User: The target is a phosphoesterase from Petrotogaceae: MKLAIISDTHGSLFYFEKAYKYLKEADRVIHLGDYLYHGPRNPLPEGYNPMELSKKLNEFKRKTFITGNCDSQIDMKLLNIPEPVPYAVESYGSFNFFFTHGWNPTIEDAENLAKKYKCQFLIHGHTHIPKFEEKEDITIINPGSVSLPKNNTPHSILIVEINDSIKFEFIDIIKDEKYELK

The starting minibinder is: RIEIDIPLPDDDDEYIPTYIKIIIEEDDGTYIIIYFYNKDGKLLVRIYIDPDGNVSIQVPNPPPLN

Predicted complex (target, then binder):
């Protein structure tokens, strides 16, 4: 089982297309929110084309699309998301995942919910900064931003391979290679 | 496409479901979608099962955290 987990695309078709080869090879695509709108705090990303990005995102059938803070009702309608999805709980093998954006619920509240759902992994976006933080009861992970990375981090996605064990790989989609978090 | 409608006991609490709808749909395989509604028709939980048997529990209208 291979998951491709992305976040914070903010309407950039250009950067999304650099990720696309990894996404189409995955068994399931997880998008953690902030799909189409650049947001008032962000610059316009290269290749900003929300309509074409929405069409590309709608090609995926085996997917989980979480709702972020920049996702309007109109954006969600274009993505065929009839109701907001603040979080989702998913199981793959013996591993439980809590997926959220990180705005509402906050990361702190999401951590408490994830523990209640007996999740080993909390995966969120919103900050645009890749993260892999192992805590006593839960591992908190952020794939980074496909389009608008912060703190000089790569344009990033997360690949998760699940067999008898679990493996997390962060991918720099510009250099087209896996990378290690600092 | 198969639809199954299951009424539950009445309850005035907006966070307690009173109605379940199950959709079984064919596309690139069999999808099972389970909707939990309150008495006002508000979607509380959606359980999504894809053709590979992967389960997603989505909560569109969660109760307040406090």

Expert: Every structure and change in binding described here is predicted, not measured.

User: The first step is Q58W+L65M. Binder Gln58 touches target Val85, and binder Leu65 touches target Asp109 and Leu113. Does this improve, impair or maintain binding?

Expert: It likely impairs binding. No reliable complex emerges, so contacts cannot explain why.

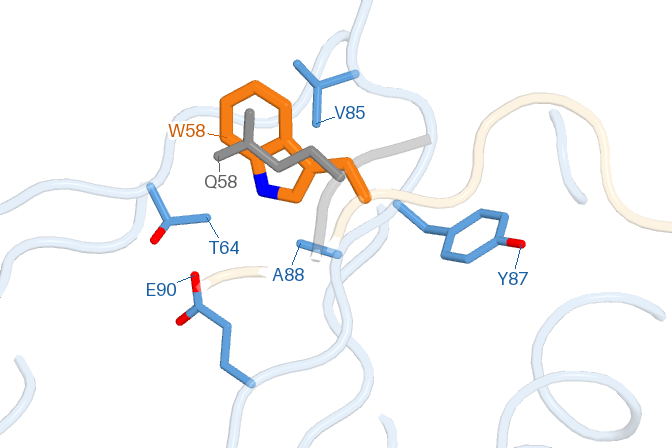
Q58W (old side chain gray, new orange) is shown with target residues in blue, including Val85 and Ala88. Here and below, any dashes link polar atoms that lie close in one sampled model; some don't hold up in repeat predictions, and the text doesn't count them.

User: Binder Ile57 makes a backbone hydrogen bond to target Val89, while binder Gln58 meets target Val85. Where does I57W+Q58I land against the incumbent?

Expert: Below it in predicted binding, with no dependable placement. Bulky tryptophan may disturb the strand pairing, though either substitution could be responsible.

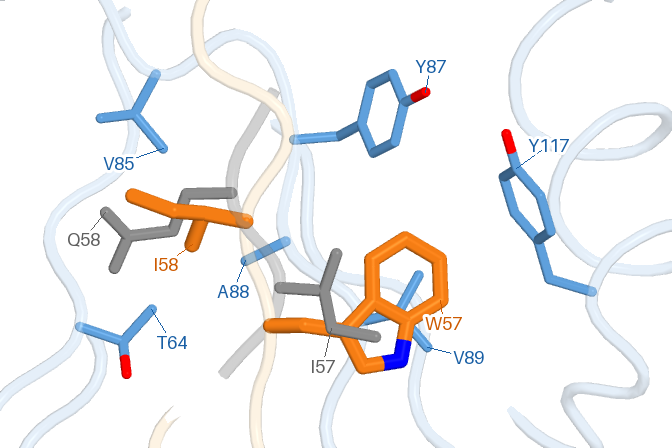
I57W+Q58I is shown with target Val85, Tyr87 and Val89.

User: Binder loop residues Asp28 and Asp52 form salt bridges with target Arg62, and Asp28 also touches target Lys61. Does D28E+D52W loosen the hold?

Expert: No, the predicted hold is about the same. Glu28 grazes target Arg62, Trp52 rests against it, and binder Asp50 loses its bridge to target Arg28. These bridges seem dispensable or replaceable.

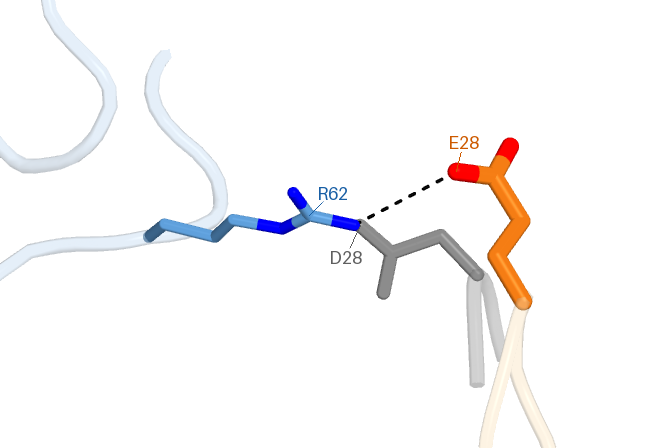
D28E appears beside target Arg62, with the old binder overlaid on the new pose.

User: Binder Pro51 touches target Arg62, and binder Pro60 touches target Glu83. Does P51Q+P60W compromise recognition?

Expert: Yes, predicted recognition suffers, and the binding arrangement is uncertain. Lost proline rigidity or tryptophan's bulk might contribute.

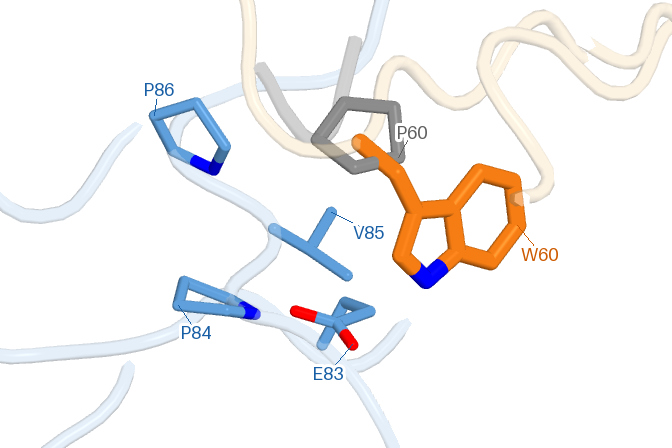
P60W is shown with target Glu83 through Pro86.

User: P51K+V59I replaces that same Pro51 and binder Val59, a strand residue against target Tyr87. What happens to binding?

Expert: It is likely maintained, and the incumbent stays. Ile59 keeps the Tyr87 contact, as suits a similar hydrophobic side chain. Lys51 finds no lasting partner, and binder Asp27, Asp28 and Asp50 lose salt bridges at little apparent cost.

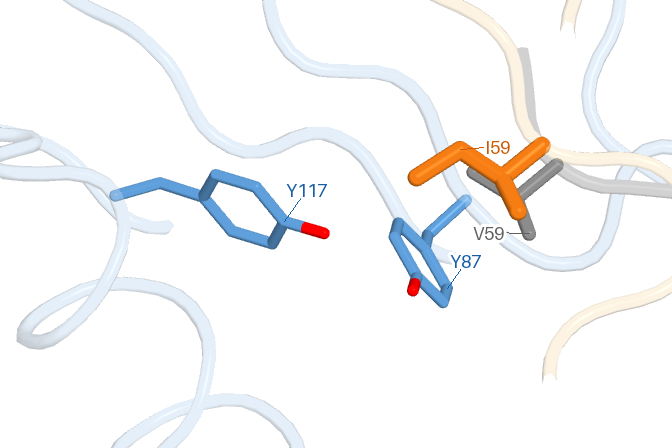
V59I is shown with target Tyr87 and Tyr117.

User: Binder Ser56 hydrogen-bonds to target Glu90, and binder Ile57 pairs with target Val89. Where does S56T+I57L land?

Expert: Below the incumbent, the predictions say, with no clear docking. Both substitutions are conservative but alter branching near the backbone, so this strand may be sensitive to shape.

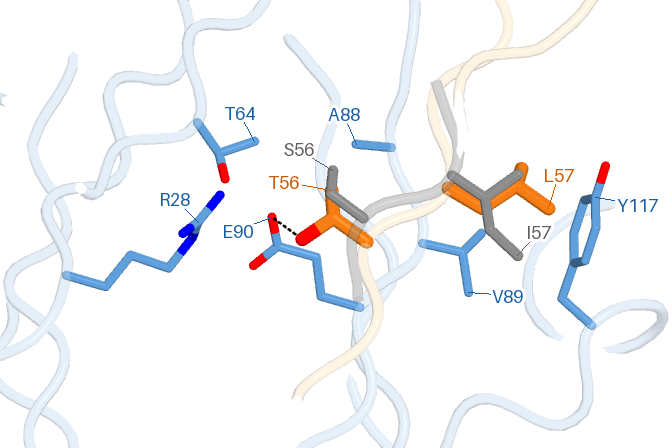
S56T+I57L is shown with target Val89 and Glu90.

User: Binder Asp52 bridges to target Arg62, and binder Gln58 touches target Val85. Does D52N+Q58E weaken the hold?

Expert: No, the modelled hold is much the same. Asn52 disengages, Glu58 still meets Val85, and binder Asn61 gains a hydrogen bond to target Glu83, perhaps offsetting contacts lost elsewhere.

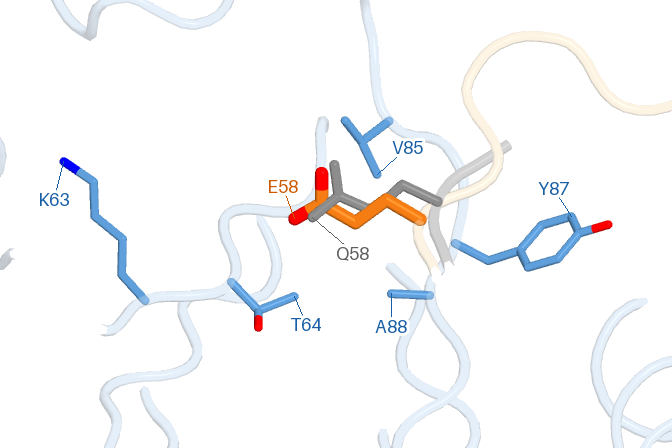
Q58E is shown with target Lys63, Thr64 and Val85.

User: Binder Ile33 has no persistent target contact, and binder Tyr48, on another strand, only brushes target Arg28 and Lys61. Does I33T+Y48E compromise recognition?

Expert: No, predicted recognition improves greatly, making this the incumbent. Glu48 forms a salt bridge with target Arg28. Binder Asp27 and Tyr31 engage target Arg62, and binder Asn61 bonds to target Glu83, while binder residues 50 to 52 lose contacts. The new charge pairing is a plausible cause, but Thr33, still without a target partner, could help indirectly.

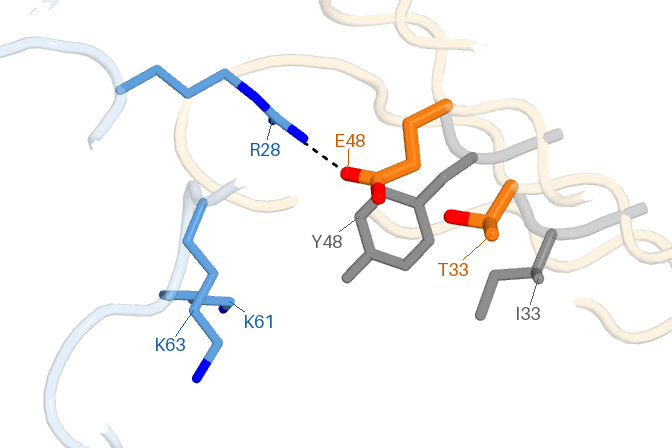
I33T+Y48E is shown with target Arg28, Lys61 and Lys63.

User: Binder Leu43 now grazes target Glu83, and binder Val55 makes a backbone hydrogen bond to target Ser91. How does L43V+V55P affect binding?

Expert: It likely impairs binding. Val43 contacts Glu83 and Pro55 keeps the Ser91 bond, but binder Val59 loses its backbone bond to target Tyr87. Proline may distort the paired strand.

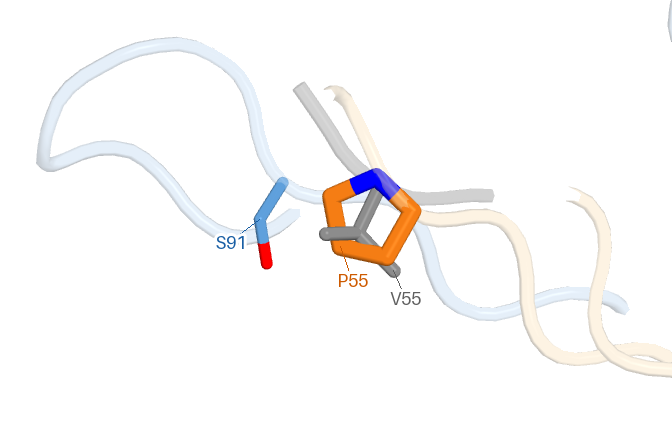
V55P is shown with target Ser91.

User: Binder Gln58 now lies against target Thr64 and Ala88, and binder Leu65 against target Asp109 and Leu113. Where does Q58K+L65I land?

Expert: Far below the incumbent in predicted binding. Ile65 keeps leucine's partners, but Lys58 touches target Val85 and approaches target Arg28, whose bridge to binder Glu48 disappears. Repulsion between positive charges is a likely reason, consistent with glutamate being tolerated here earlier.

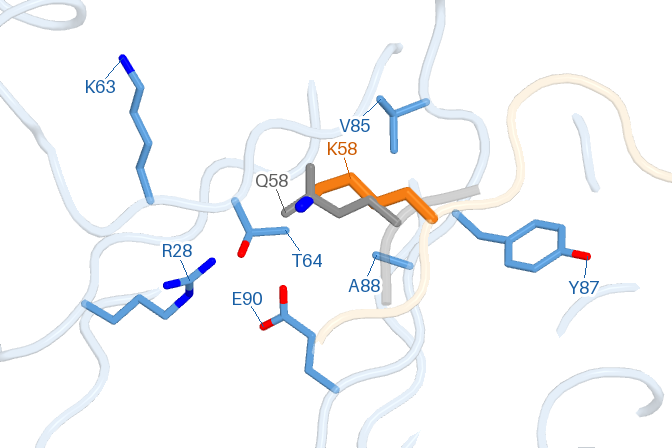
Q58K is shown with target Arg28, Thr64 and Val85.

User: Binder Lys42 skims target Glu83, and binder Val55 pairs with target Ser91. Does K42T+V55N reduce the hold?

Expert: No, the expected hold is about equal, so the incumbent stands. Both contacts persist, suggesting that position 55 works mainly through its backbone.

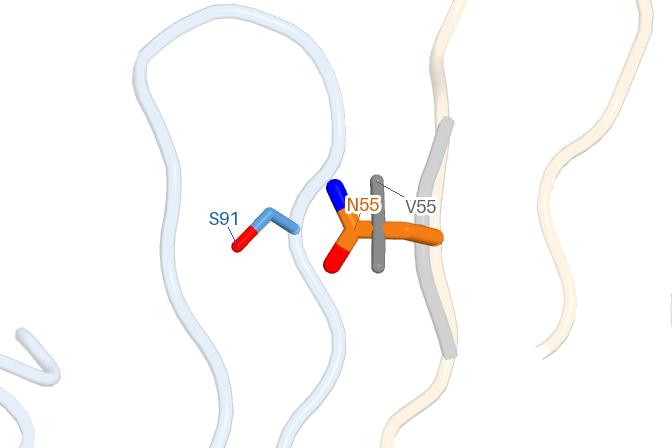
V55N is shown with target Ser91.

User: V55I+S56N changes the binder residues bonded to target Ser91 and Glu90. Is recognition compromised?

Expert: Yes, severely in the predictions, which give no trustworthy complex. Since position 55 accepts asparagine, suspicion falls more on replacing the small Ser56, though this step does not isolate it.

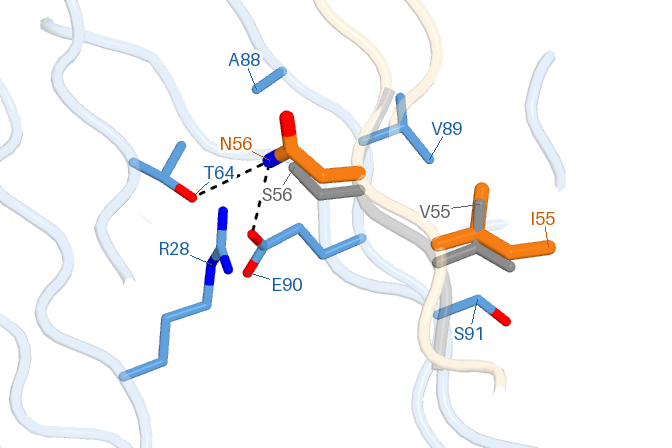
V55I+S56N is shown with target Glu90 and Ser91.

User: S56P+L65I alters the binder's contacts with target Glu90 and with target Asp109 and Leu113. Is binding improved, impaired or maintained?

Expert: Likely much impaired, with no settled placement. Proline lacks both serine's hydroxyl and a backbone NH, which may undermine the Glu90 bond and the strand.

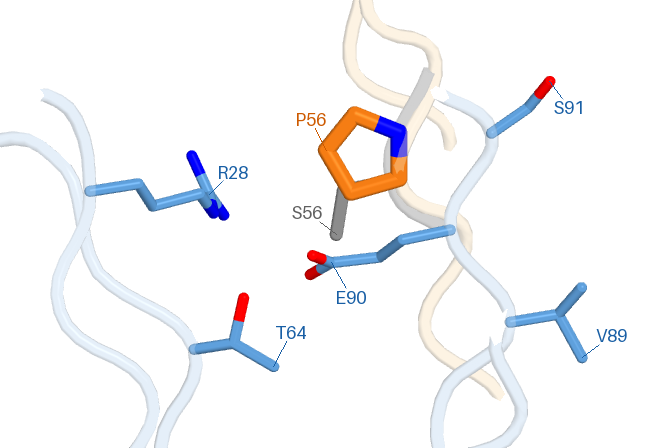
S56P is overlaid on the earlier design's pose, with target Val89, Glu90 and Ser91.

User: Binder Leu43 lightly touches target Glu83, and binder Gln58 meets target Thr64 and Ala88. Where does L43I+Q58N land?

Expert: Far below the incumbent, by prediction. Asparagine may be too short to replace glutamine, but there is no credible complex to confirm that.

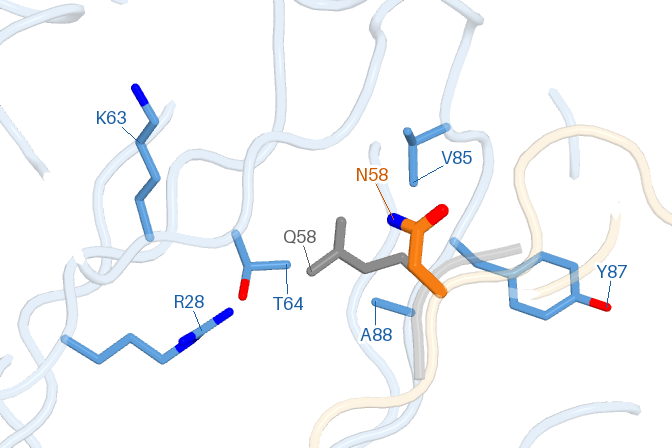
Q58N is overlaid on the earlier design's pose, with target Thr64 and Ala88.

User: Binder Asn54 touches target Tyr92, and binder loop residue Leu65 touches target helix residues Asp109 and Leu113. Does N54R+L65Y loosen the hold?

Expert: No, the predicted hold becomes firmer, and this becomes the incumbent. Tyr65 keeps the helix contacts and also reaches target Asn104 and Pro105. Arg54 bridges to target Glu90 and hydrogen-bonds to target Thr64 and Tyr92, but sits near the like-charged target Arg28. Binder Glu48 loses its bridge, and binder Val59 its backbone bond. The added contacts apparently outweigh these losses.

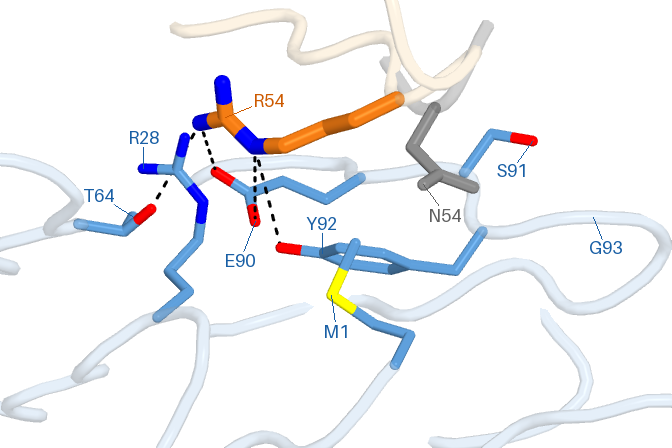
N54R is shown with target Arg28, Thr64, Glu90 and Tyr92.

User: R54N+P60A removes that arginine, with its bonds to target Thr64, Glu90 and Tyr92, and replaces binder Pro60, which touches target Glu83. Does it compromise recognition?

Expert: No, predicted recognition improves, giving a new incumbent. Asn54 touches target Tyr92, and Ala60 brushes target Glu83, Pro84 and Pro86. Binder Glu48 regains its bridge to target Arg28, and binder Val59 its backbone bond to target Tyr87, although other polar contacts go. Relief of repulsion may help, as may a freer backbone at position 60.

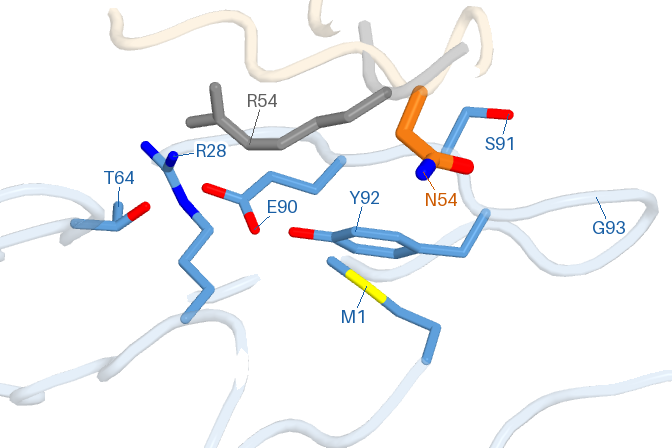
R54N is shown with target Arg28, Glu90 and Tyr92.

User: Binder Leu43 rests on target Glu83, and binder Ser56 hydrogen-bonds to target Glu90. What does L43A+S56V do to binding?

Expert: It likely impairs binding greatly. Ala43 scarcely reaches Glu83. Val56 touches target Arg28 and Glu90 without the hydrogen bond, and binder Arg46 comes close to Arg28. A nonpolar group between charged residues is plausibly costly, though the earlier threonine variant hints that size matters too.

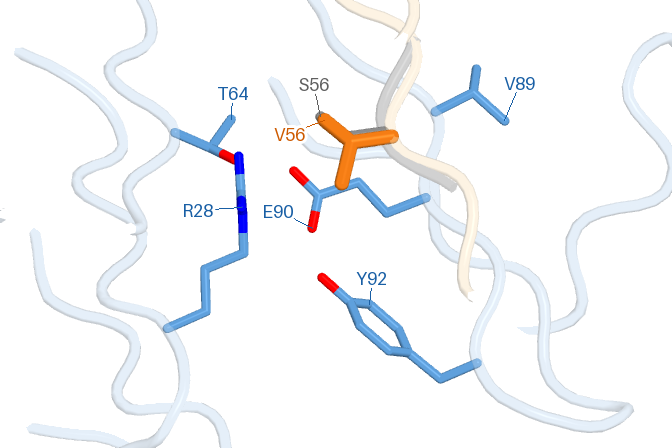
S56V is shown with target Arg28, Thr64 and Glu90.

User: Which design is best overall, and what does this target want?

Expert: The best carries I33T+Y48E+P60A+L65Y and is predicted to bind far better than the start: RIEIDIPLPDDDDEYIPTYIKIIIEEDDGTYITIYFYNKDGKLLVRIEIDPDGNVSIQVANPPPYN

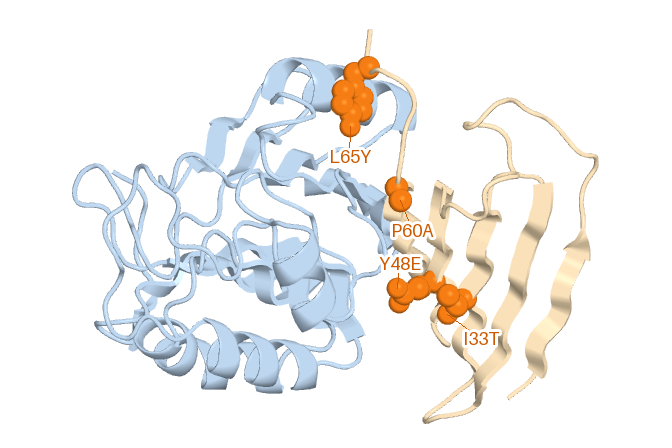
The final complex shows the target in pale blue and the binder in pale orange, with side chains that differ from the start as orange spheres.

The predictions favor a binder strand whose Val55, Ile57 and Val59 pair through the backbone with target Ser91, Val89 and Tyr87. Along it, they favor a small hydrogen-bonding serine at 56 facing target Glu90, glutamine or possibly glutamate at 58, and a hydrophobic side chain at 59.

Around the strand, they favor acidic binder residues at 48 and 27 for target Arg28, Lys61 and Arg62, and tyrosine at 65 spanning target Tyr87, Asn104, Pro105, Asp109 and Leu113. They disfavor proline at binder positions 55 and 56, larger residues at 56, tryptophan at 57, 58 or 60, and lysine at 58. Because the substitutions come in pairs, each single-position preference remains an inference.